# Designing an antibody Fv against a Pseudomonas DUF3168 domain-containing protein

Target: MASQFDALMQQADDVLFRTFGEAGGCTYTAPGGAAAPVAVEVIVNRNAQVAGADGLFYTVQFLAELRLHQISPKRDGLLSLPDGRYRLEKPVDSDGLVERWSLLPVR

Starting Fv, with heavy (H:) and light (L:) chains each numbered sequentially: VH: EVQLQQSGADLVKPGASVKLSCTASGFSITDNLMHWVKQRPEQGLEWIGRILAYDGSTKYDPKFQGKATITTDTSSNTAYLQLSSLTSEDTAVYYCASEEAPSPVAFDYWGQGTSVTVSS VL: DIQMTQSPASLSASVGETVTITCRASGNIGNELAWYQQKQGKSPQLLVYSASNLADGVPSRFSGSGSGTQYSLKINSLQPEDFGSYYCQHLDSYPFTFGGGTKLEIK

Folding the sequences together gives this model.
Amino acid sequence: MASQFDALMQQADDVLFRTFGEAGGCTYTAPGGAAAPVAVEVIVNRNAQVAGADGLFYTVQFLAELRLHQISPKRDGLLSLPDGRYRLEKPVDSDGLVERWSLLPVR
Amino acid sequence: EVQLQQSGADLVKPGASVKLSCTASGFSITDNLMHWVKQRPEQGLEWIGRILAYDGSTKYDPKFQGKATITTDTSSNTAYLQLSSLTSEDTAVYYCASEEAPSPVAFDYWGQGTSVTVSS
Amino acid sequence: DIQMTQSPASLSASVGETVTITCRASGNIGNELAWYQQKQGKSPQLLVYSASNLADGVPSRFSGSGSGTQYSLKINSLQPEDFGSYYCQHLDSYPFTFGGGTKLEIK
């Protein structure tokens, strides 16, 4: 079963997102006016250090971890969290199950 | 059929302002991302900025901050580009383009272009 | 900000030849690259999105390839209607910048 590893990693992620994720009520809305909000589990790290392609670290003020089985994150998508709204700026990396994105706050 | 129809050519004096329009048919501008692109005579394409019509959110290339203002009127399904303090460097063709949401990947549809000529 | 270096700036070729146009990004753009064709006096038209996907209606003699920072557009068996200007554009993160363009002329 080539995907048994993926299934186990999804179960581990279930625990991590439940434990360390933002409180309930988080939604993701794809860009455009026609898209409906989708409930999501998200982990937000503030002032995260990320390794760049050149091997130097840089700081990401708001770094969201998003589960790909829940949504397909897109540039300019809207993330509504308990502390405010954020717009997806740039993908940082992905392991095929979780994708990390930089965020920009929206008023 | 999807179409972006732009306003007609403008001849303007230095220091003035101009407001260009781009009216969509075949889709609502609130469903897509609307972009503006500049092309100087015999030169390449420059991205100016974009607007998300459903919430008014804008982004600009830093080169156009203070020069360009992108707005929309959703009731007329129209995007606008306003250029201020015109100089000869602003003489160009200006295109509007749409990027199909909810999965934006490229500028799918382009208007026919509006020529702006700034002359003394 | 990411800069796109497109080469060659101009290219002369005969009908039936195969040509390749390249773009290099100053940073990894993760296949977020489009190619446009602009015929004399017309607006640009989308040829390729996401580095390698042909837009609807584009003939199969066009193909895009590449990854990371290096991308190419190949036109097999040139036809008379293929002459004009070609531009790459990255859509990785704002601002979205274009390559300098390639003018493809009849030899």

All structures here are computed, and every effect on binding is inferred from their predicted interfaces rather than measured.

## H:Leu52Ile

What does H:Leu52Ile do in CDR-H2? It is predicted to strengthen binding. Leucine rests against target Arg87, while isoleucine touches both Arg87 and Asp76, so branching nearer the backbone may fit this spot better. This design becomes the parent sequence.

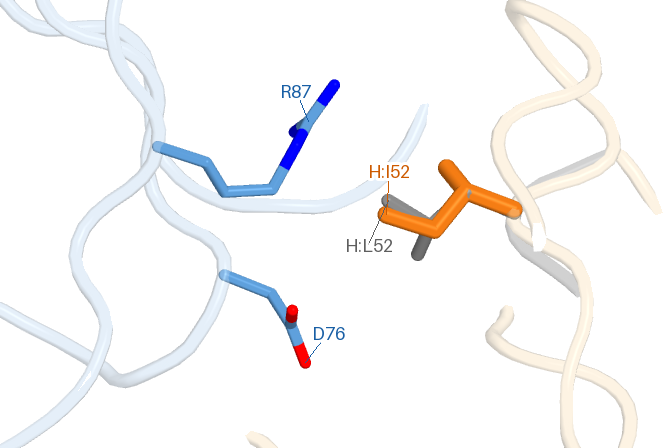
H:Leu52Ile beside target Asp76 and Arg87, with the old side chain gray, the new one orange and target residues blue. These views use one predicted model apiece and draw its polar contacts as dashes; the text counts only contacts that most of the models share.

## H:Pro104Gly

How does H:Pro104Gly fare in CDR-H3? The predicted effect is strongly negative. Proline lies against target Pro31, and with glycine no reliable complex emerges. Losing the ring probably costs both packing and loop rigidity. The parent sequence stays.

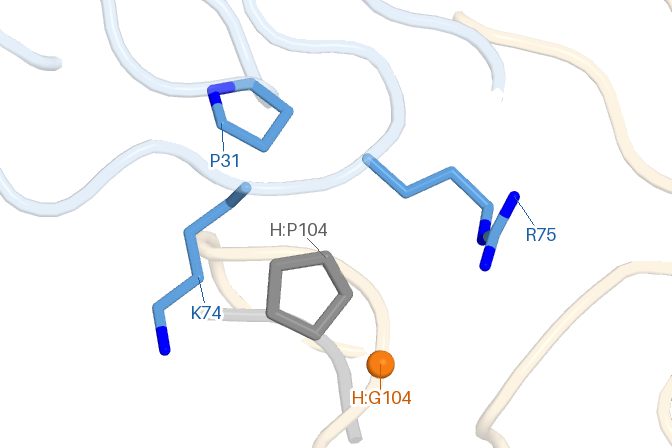
H:Pro104Gly near target Pro31, Lys74 and Arg75.

## H:Arg50Val

What follows from H:Arg50Val in CDR-H2? Binding is predicted to weaken sharply, and the mutation is dropped. Arginine forms a salt bridge with target Asp76, despite the like charge of nearby Arg87. Short, nonpolar valine offers Asp76 no polar partner, which may explain why the model cannot place the antibody confidently.

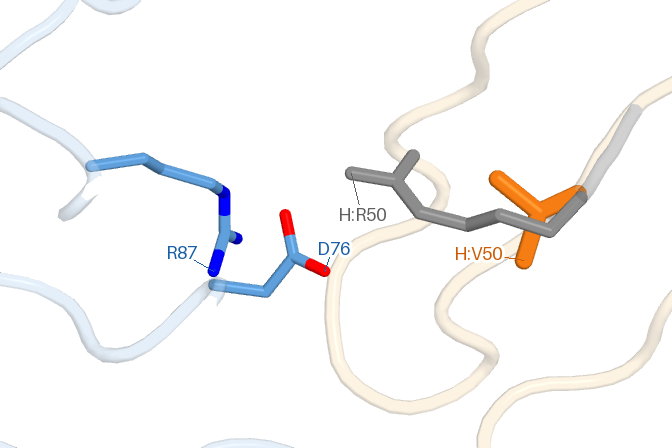
H:Arg50Val with target Asp76 and Arg87.

## H:Asp55Asn

And H:Asp55Asn, in the same loop? Its predicted effect is strongly negative, so the parent sequence stands. Aspartate forms a salt bridge with target Arg87. Asparagine has a similar shape but yields no dependable binding mode, suggesting that the charge matters.

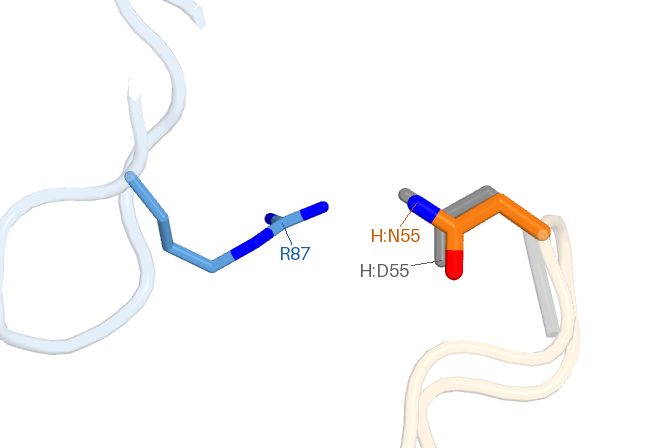
H:Asp55Asn, overlaid on the earlier design's pose, beside target Arg87.

## H:Asp55Val and L:Leu91Val

What if H:Asp55Val accompanies L:Leu91Val in CDR-L3? The pair is predicted to weaken binding greatly and is discarded. The complex becomes uncertain, with the bridge to target Arg87 removed and a leucine that grazes Arg75 shortened. The lost charge could suffice, though neither mutation is tested alone.

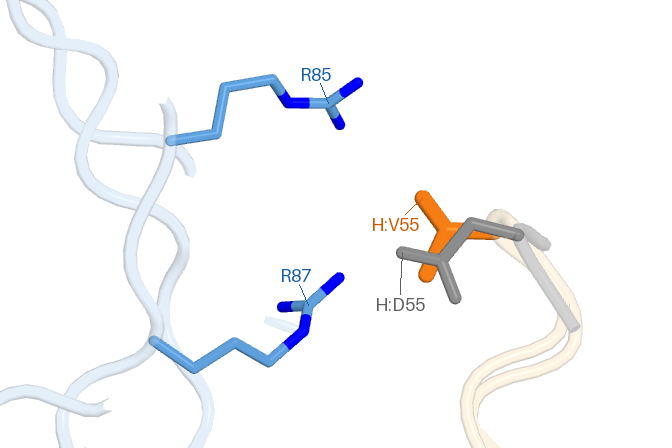
H:Asp55Val near target Arg85 and Arg87.

## H:Ser57Asn

Does H:Ser57Asn in CDR-H2 make a difference? Predicted binding is essentially unchanged. Both small polar residues only brush target Arg87. H:Arg50 no longer sits close to that like charge, but without evident benefit, and serine stays.

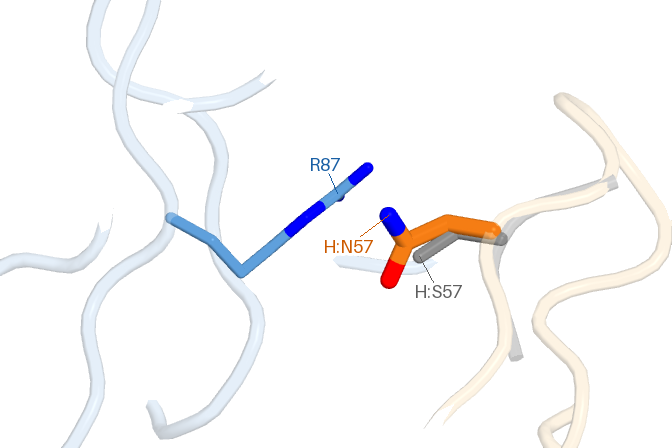
H:Ser57Asn beside target Arg87.

## H:Pro102Gly

What comes of H:Pro102Gly in CDR-H3? The predicted effect is large and negative, and the mutation is rejected. Proline only skims target Ala30, Pro31, Ala35 and Lys74, yet glycine leaves the binding mode unresolved. Such light contacts hardly explain this; glycine may make this position too flexible.

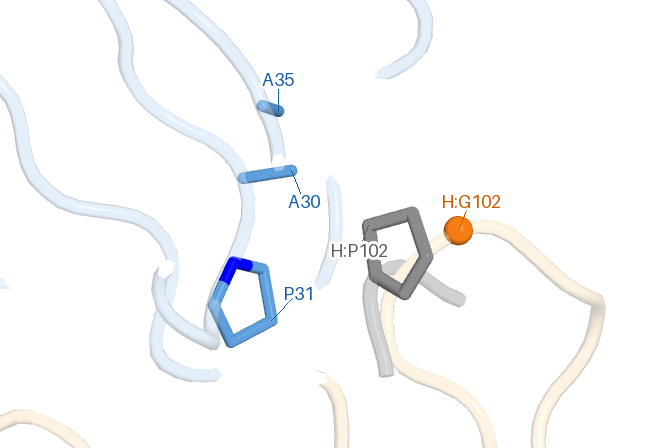
H:Pro102Gly near target Ala30, Pro31 and Ala35.

## H:Glu99Ser, L:Leu91Phe and L:Ser93Gly

How do H:Glu99Ser, L:Leu91Phe and L:Ser93Gly act across the two CDR3 loops? They are predicted to weaken binding severely and are not kept. They remove a salt bridge to target Arg75, add bulk beside it and delete a side chain resting on Lys90. No credible complex results, and any of the three could be responsible.

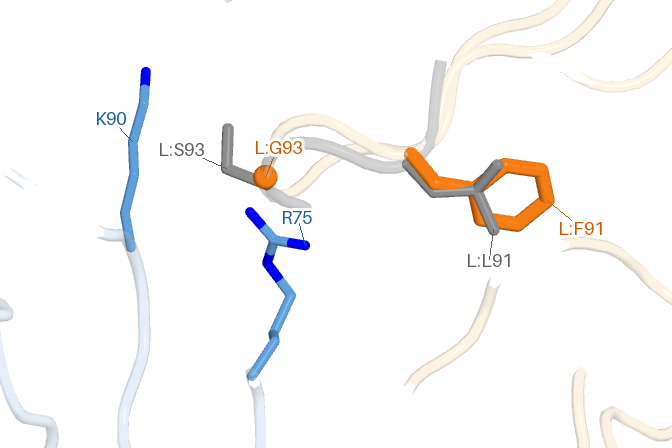
L:Ser93Gly and L:Leu91Phe with target Arg75 and Lys90.

## H:Pro102Ser, H:Val105Asp and L:Glu32Lys

What about H:Pro102Ser and H:Val105Asp in CDR-H3, with L:Glu32Lys in CDR-L1? The predicted effect is positive, and all three enter the parent sequence.

H:Val105 and L:Glu32 have no stable target contacts, whereas H:Asp105 bridges to target Lys74 and Arg75, and L:Lys32 leans on Pro91. H:Ser102 gives up proline's light contacts, so proline is not essential in this combination. H:Glu99 switches its bridge from Arg75 to Lys74, and H:Ile52 leaves Arg87. An added acid beside two basic residues plausibly helps, but the credit cannot be divided here.

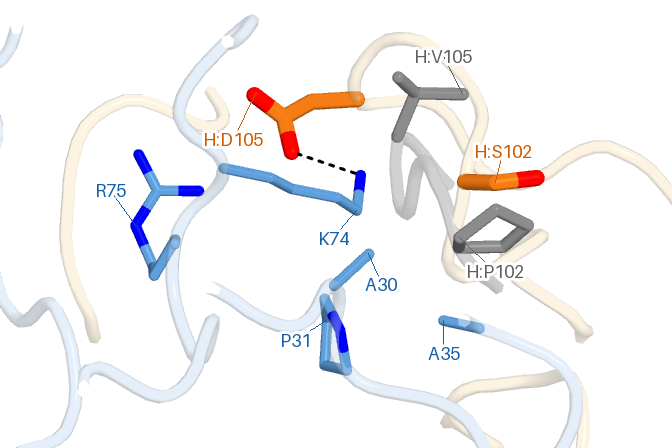
H:Val105Asp and H:Pro102Ser with target Ala30, Pro31, Ala35, Lys74 and Arg75.

## L:Phe96Leu

How does L:Phe96Leu affect CDR-L3? It is predicted to strengthen binding and is carried forward. Both residues pack against target Arg75, but the smaller leucine may let it settle better: Arg75 regains its bridge to H:Glu99 and gains a hydrogen bond from L:Tyr94. Hydrogen bonds from H:Thr30, H:Asp31 and L:Asp92 to the target are lost.

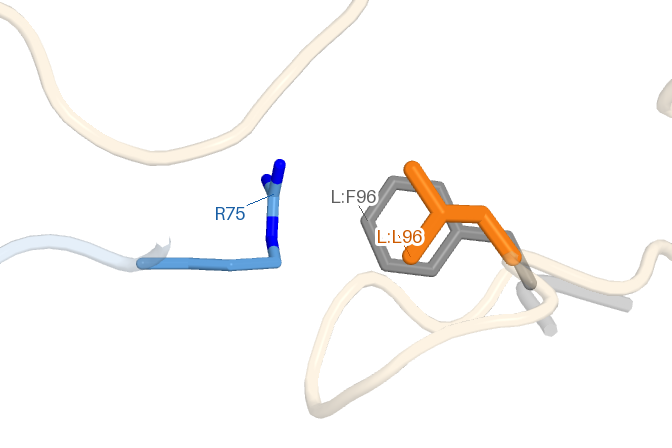
L:Phe96Leu beside target Arg75.

## H:Ile52Arg, H:Tyr54Trp and H:Ser57Ala

What happens when CDR-H2 takes H:Ile52Arg, H:Tyr54Trp and H:Ser57Ala? Predicted binding weakens, so the parent sequence remains. Arginine bridges to target Asp76 but sits near positively charged Arg87. Tryptophan extends tyrosine's packing on Gly32 and Gly33 to Pro31, while alanine loses a faint Arg87 contact. H:Leu33 comes away from Pro31 and Asp76, so crowding or repulsion may outweigh the gains.

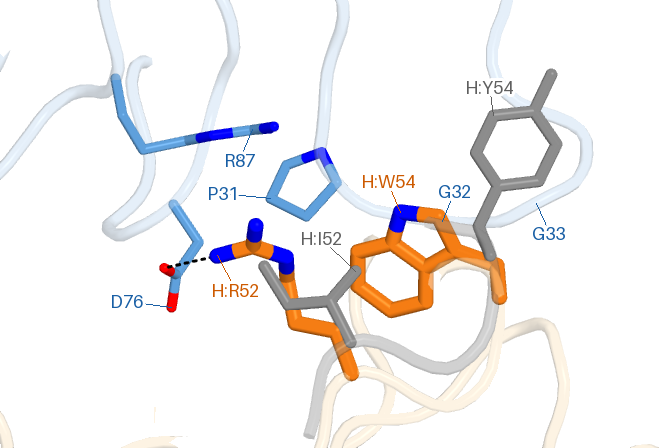
H:Ile52Arg and H:Tyr54Trp with target Pro31, Gly32, Gly33, Asp76 and Arg87.

## H:Ala101Gly and H:Ser103Gly

What do H:Ala101Gly and H:Ser103Gly do to CDR-H3? Together they are predicted to strengthen binding, and both join the parent sequence. H:Gly101 trades alanine's packing on target Pro31 for glancing contacts, and H:Gly103 keeps the backbone hydrogen bond to Lys74. H:Thr30 recovers its backbone bond to Gly33. The loop may adopt a more comfortable shape, though contacts alone do not establish why.

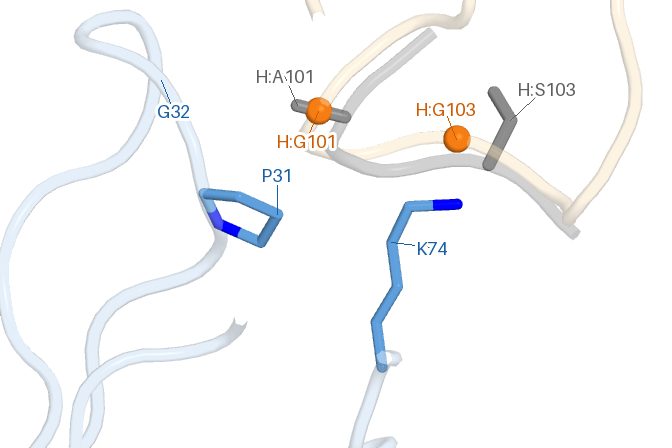
H:Ala101Gly and H:Ser103Gly near target Pro31, Gly32 and Lys74.

## H:Tyr54Val and H:Ser57Asp

Where do H:Tyr54Val and H:Ser57Asp lead? The predicted effect is neutral, and neither is adopted. Valine still covers target Gly32 and Gly33, and aspartate adds a bridge to Arg87, while L:Lys32 loses Pro91. The new bridge may add little because H:Asp55 already serves Arg87, or the changes may cancel.

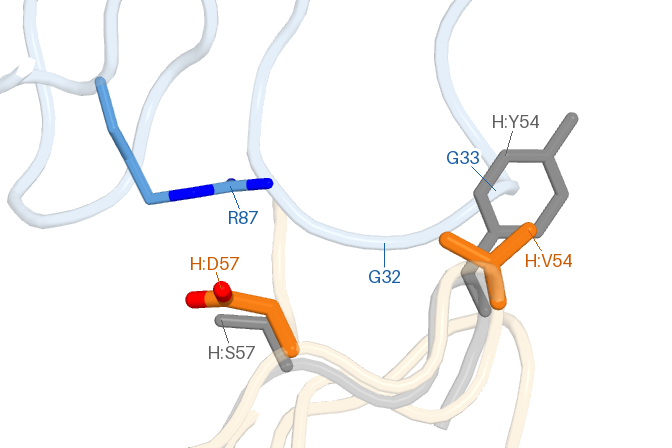
H:Tyr54Val and H:Ser57Asp with target Gly32, Gly33 and Arg87.

## H:Asp105Gln

What is the effect of H:Asp105Gln? It is predicted to weaken binding, so aspartate stays. Glutamine touches target Lys74 and Arg75 and hydrogen-bonds to the Arg75 backbone, but forfeits both salt bridges. New CDR-H3 backbone bonds to Lys74 do not compensate. This single mutation supports a role for the negative charge.

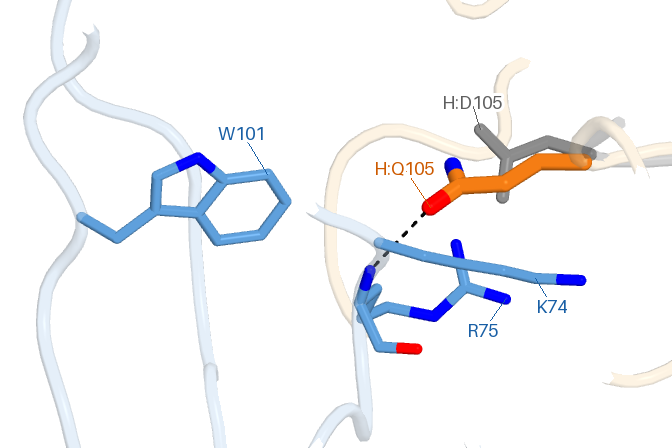
H:Asp105Gln near target Lys74, Arg75 and Trp101.

## L:Ser93Thr

Does L:Ser93Thr matter? Predicted binding stays about level, and serine is retained. Threonine keeps the packing on target Lys90 and adds a hydrogen bond to the Glu89 backbone. L:Lys32 loses its Pro91 contact, possibly offsetting that gain.

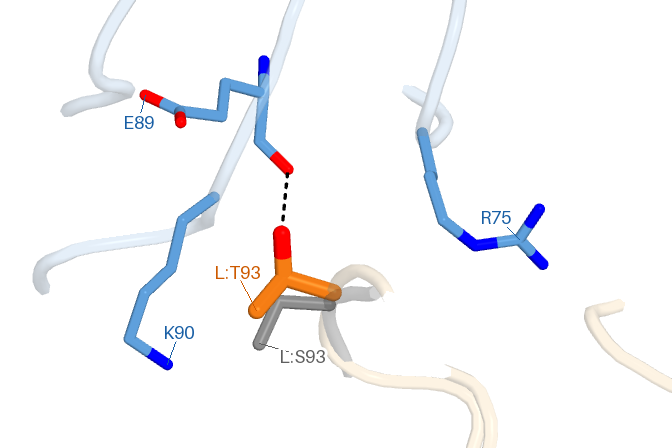
L:Ser93Thr with target Arg75, Glu89 and Lys90.

## H:Arg50Tyr, H:Ile52Leu and H:Pro104Trp

How do H:Arg50Tyr, H:Ile52Leu and H:Pro104Trp combine? The predicted effect is negative, leaving the parent sequence in place. Tyrosine replaces the bridge to target Asp76 with a hydrogen bond and packing. Leucine touches Pro31 instead of Asp76, and tryptophan, like proline here, only grazes Lys74. H:Leu33 loses Asp76 and H:Gly103 loses its Lys74 bond. Poorer engagement of Asp76 is a plausible, unisolated cause.

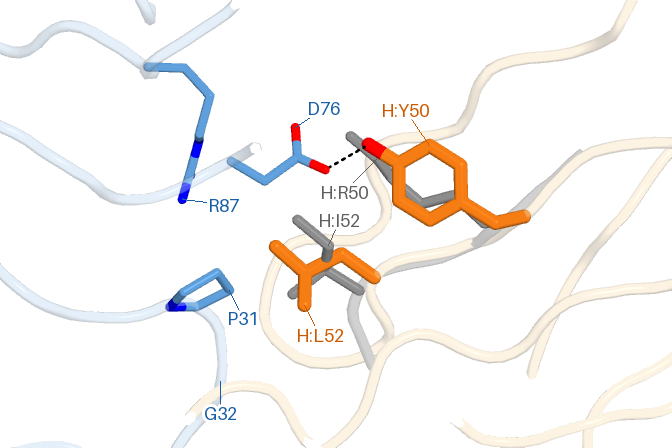
H:Ile52Leu and H:Arg50Tyr with target Pro31, Gly32, Asp76 and Arg87.

## L:Lys32Trp

What does L:Lys32Trp bring? Binding is predicted to weaken, and lysine stays. Tryptophan keeps the contact with target Pro91 and also reaches the target's Glu99 and Trp101. The broader contact does not explain the decline; perhaps a positive charge suits the neighborhood of that glutamate better.

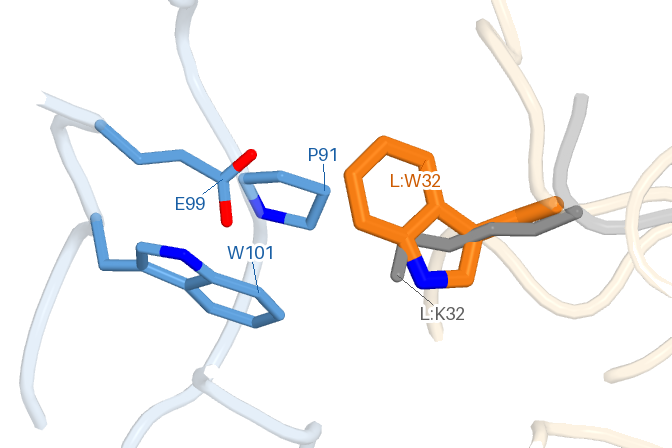
L:Lys32Trp with target Pro91, Glu99 and Trp101.

## The resulting design

The best design carries H:Leu52Ile, H:Ala101Gly, H:Pro102Ser, H:Ser103Gly, H:Val105Asp, L:Glu32Lys and L:Phe96Leu. It has a confidently modelled interface and is predicted to bind far more strongly than the starting Fv.

Final sequence: VH: EVQLQQSGADLVKPGASVKLSCTASGFSITDNLMHWVKQRPEQGLEWIGRIIAYDGSTKYDPKFQGKATITTDTSSNTAYLQLSSLTSEDTAVYYCASEEGSGPDAFDYWGQGTSVTVSS VL: DIQMTQSPASLSASVGETVTITCRASGNIGNKLAWYQQKQGKSPQLLVYSASNLADGVPSRFSGSGSGTQYSLKINSLQPEDFGSYYCQHLDSYPLTFGGGTKLEIK

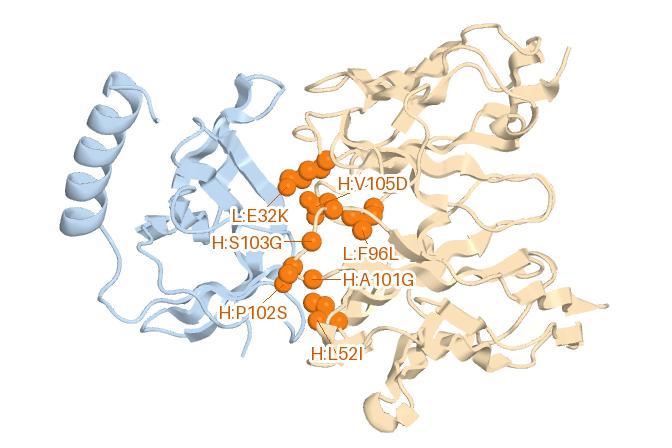
The final complex, with the target pale blue, the binder pale orange and side chains that differ from the start as orange spheres.

## What this target wants from a binder

The predictions favor matched charges: acids at H:99 and H:105 for target Lys74 and Arg75, aspartate at H:55 for Arg87, and arginine at H:50 for Asp76. L:Asp92 also pairs with Lys90, though it is never varied.

Around these, they favor moderate hydrophobic side chains, with isoleucine at H:52 against Asp76 and leucine at L:96 against Arg75. L:Tyr94 hydrogen-bonds to both those target residues, while H:Thr30, H:Asp31, H:Leu33 and H:Tyr54 hold the target's Pro31–Ala34 loop. Glycines suit H:101 and H:103 as a pair, and lysine outperforms tryptophan at L:32.

The predictions argue against neutralizing H:50, H:55 or H:105, placing glycine at H:102 or H:104, and adding bulk merely to touch more of the target.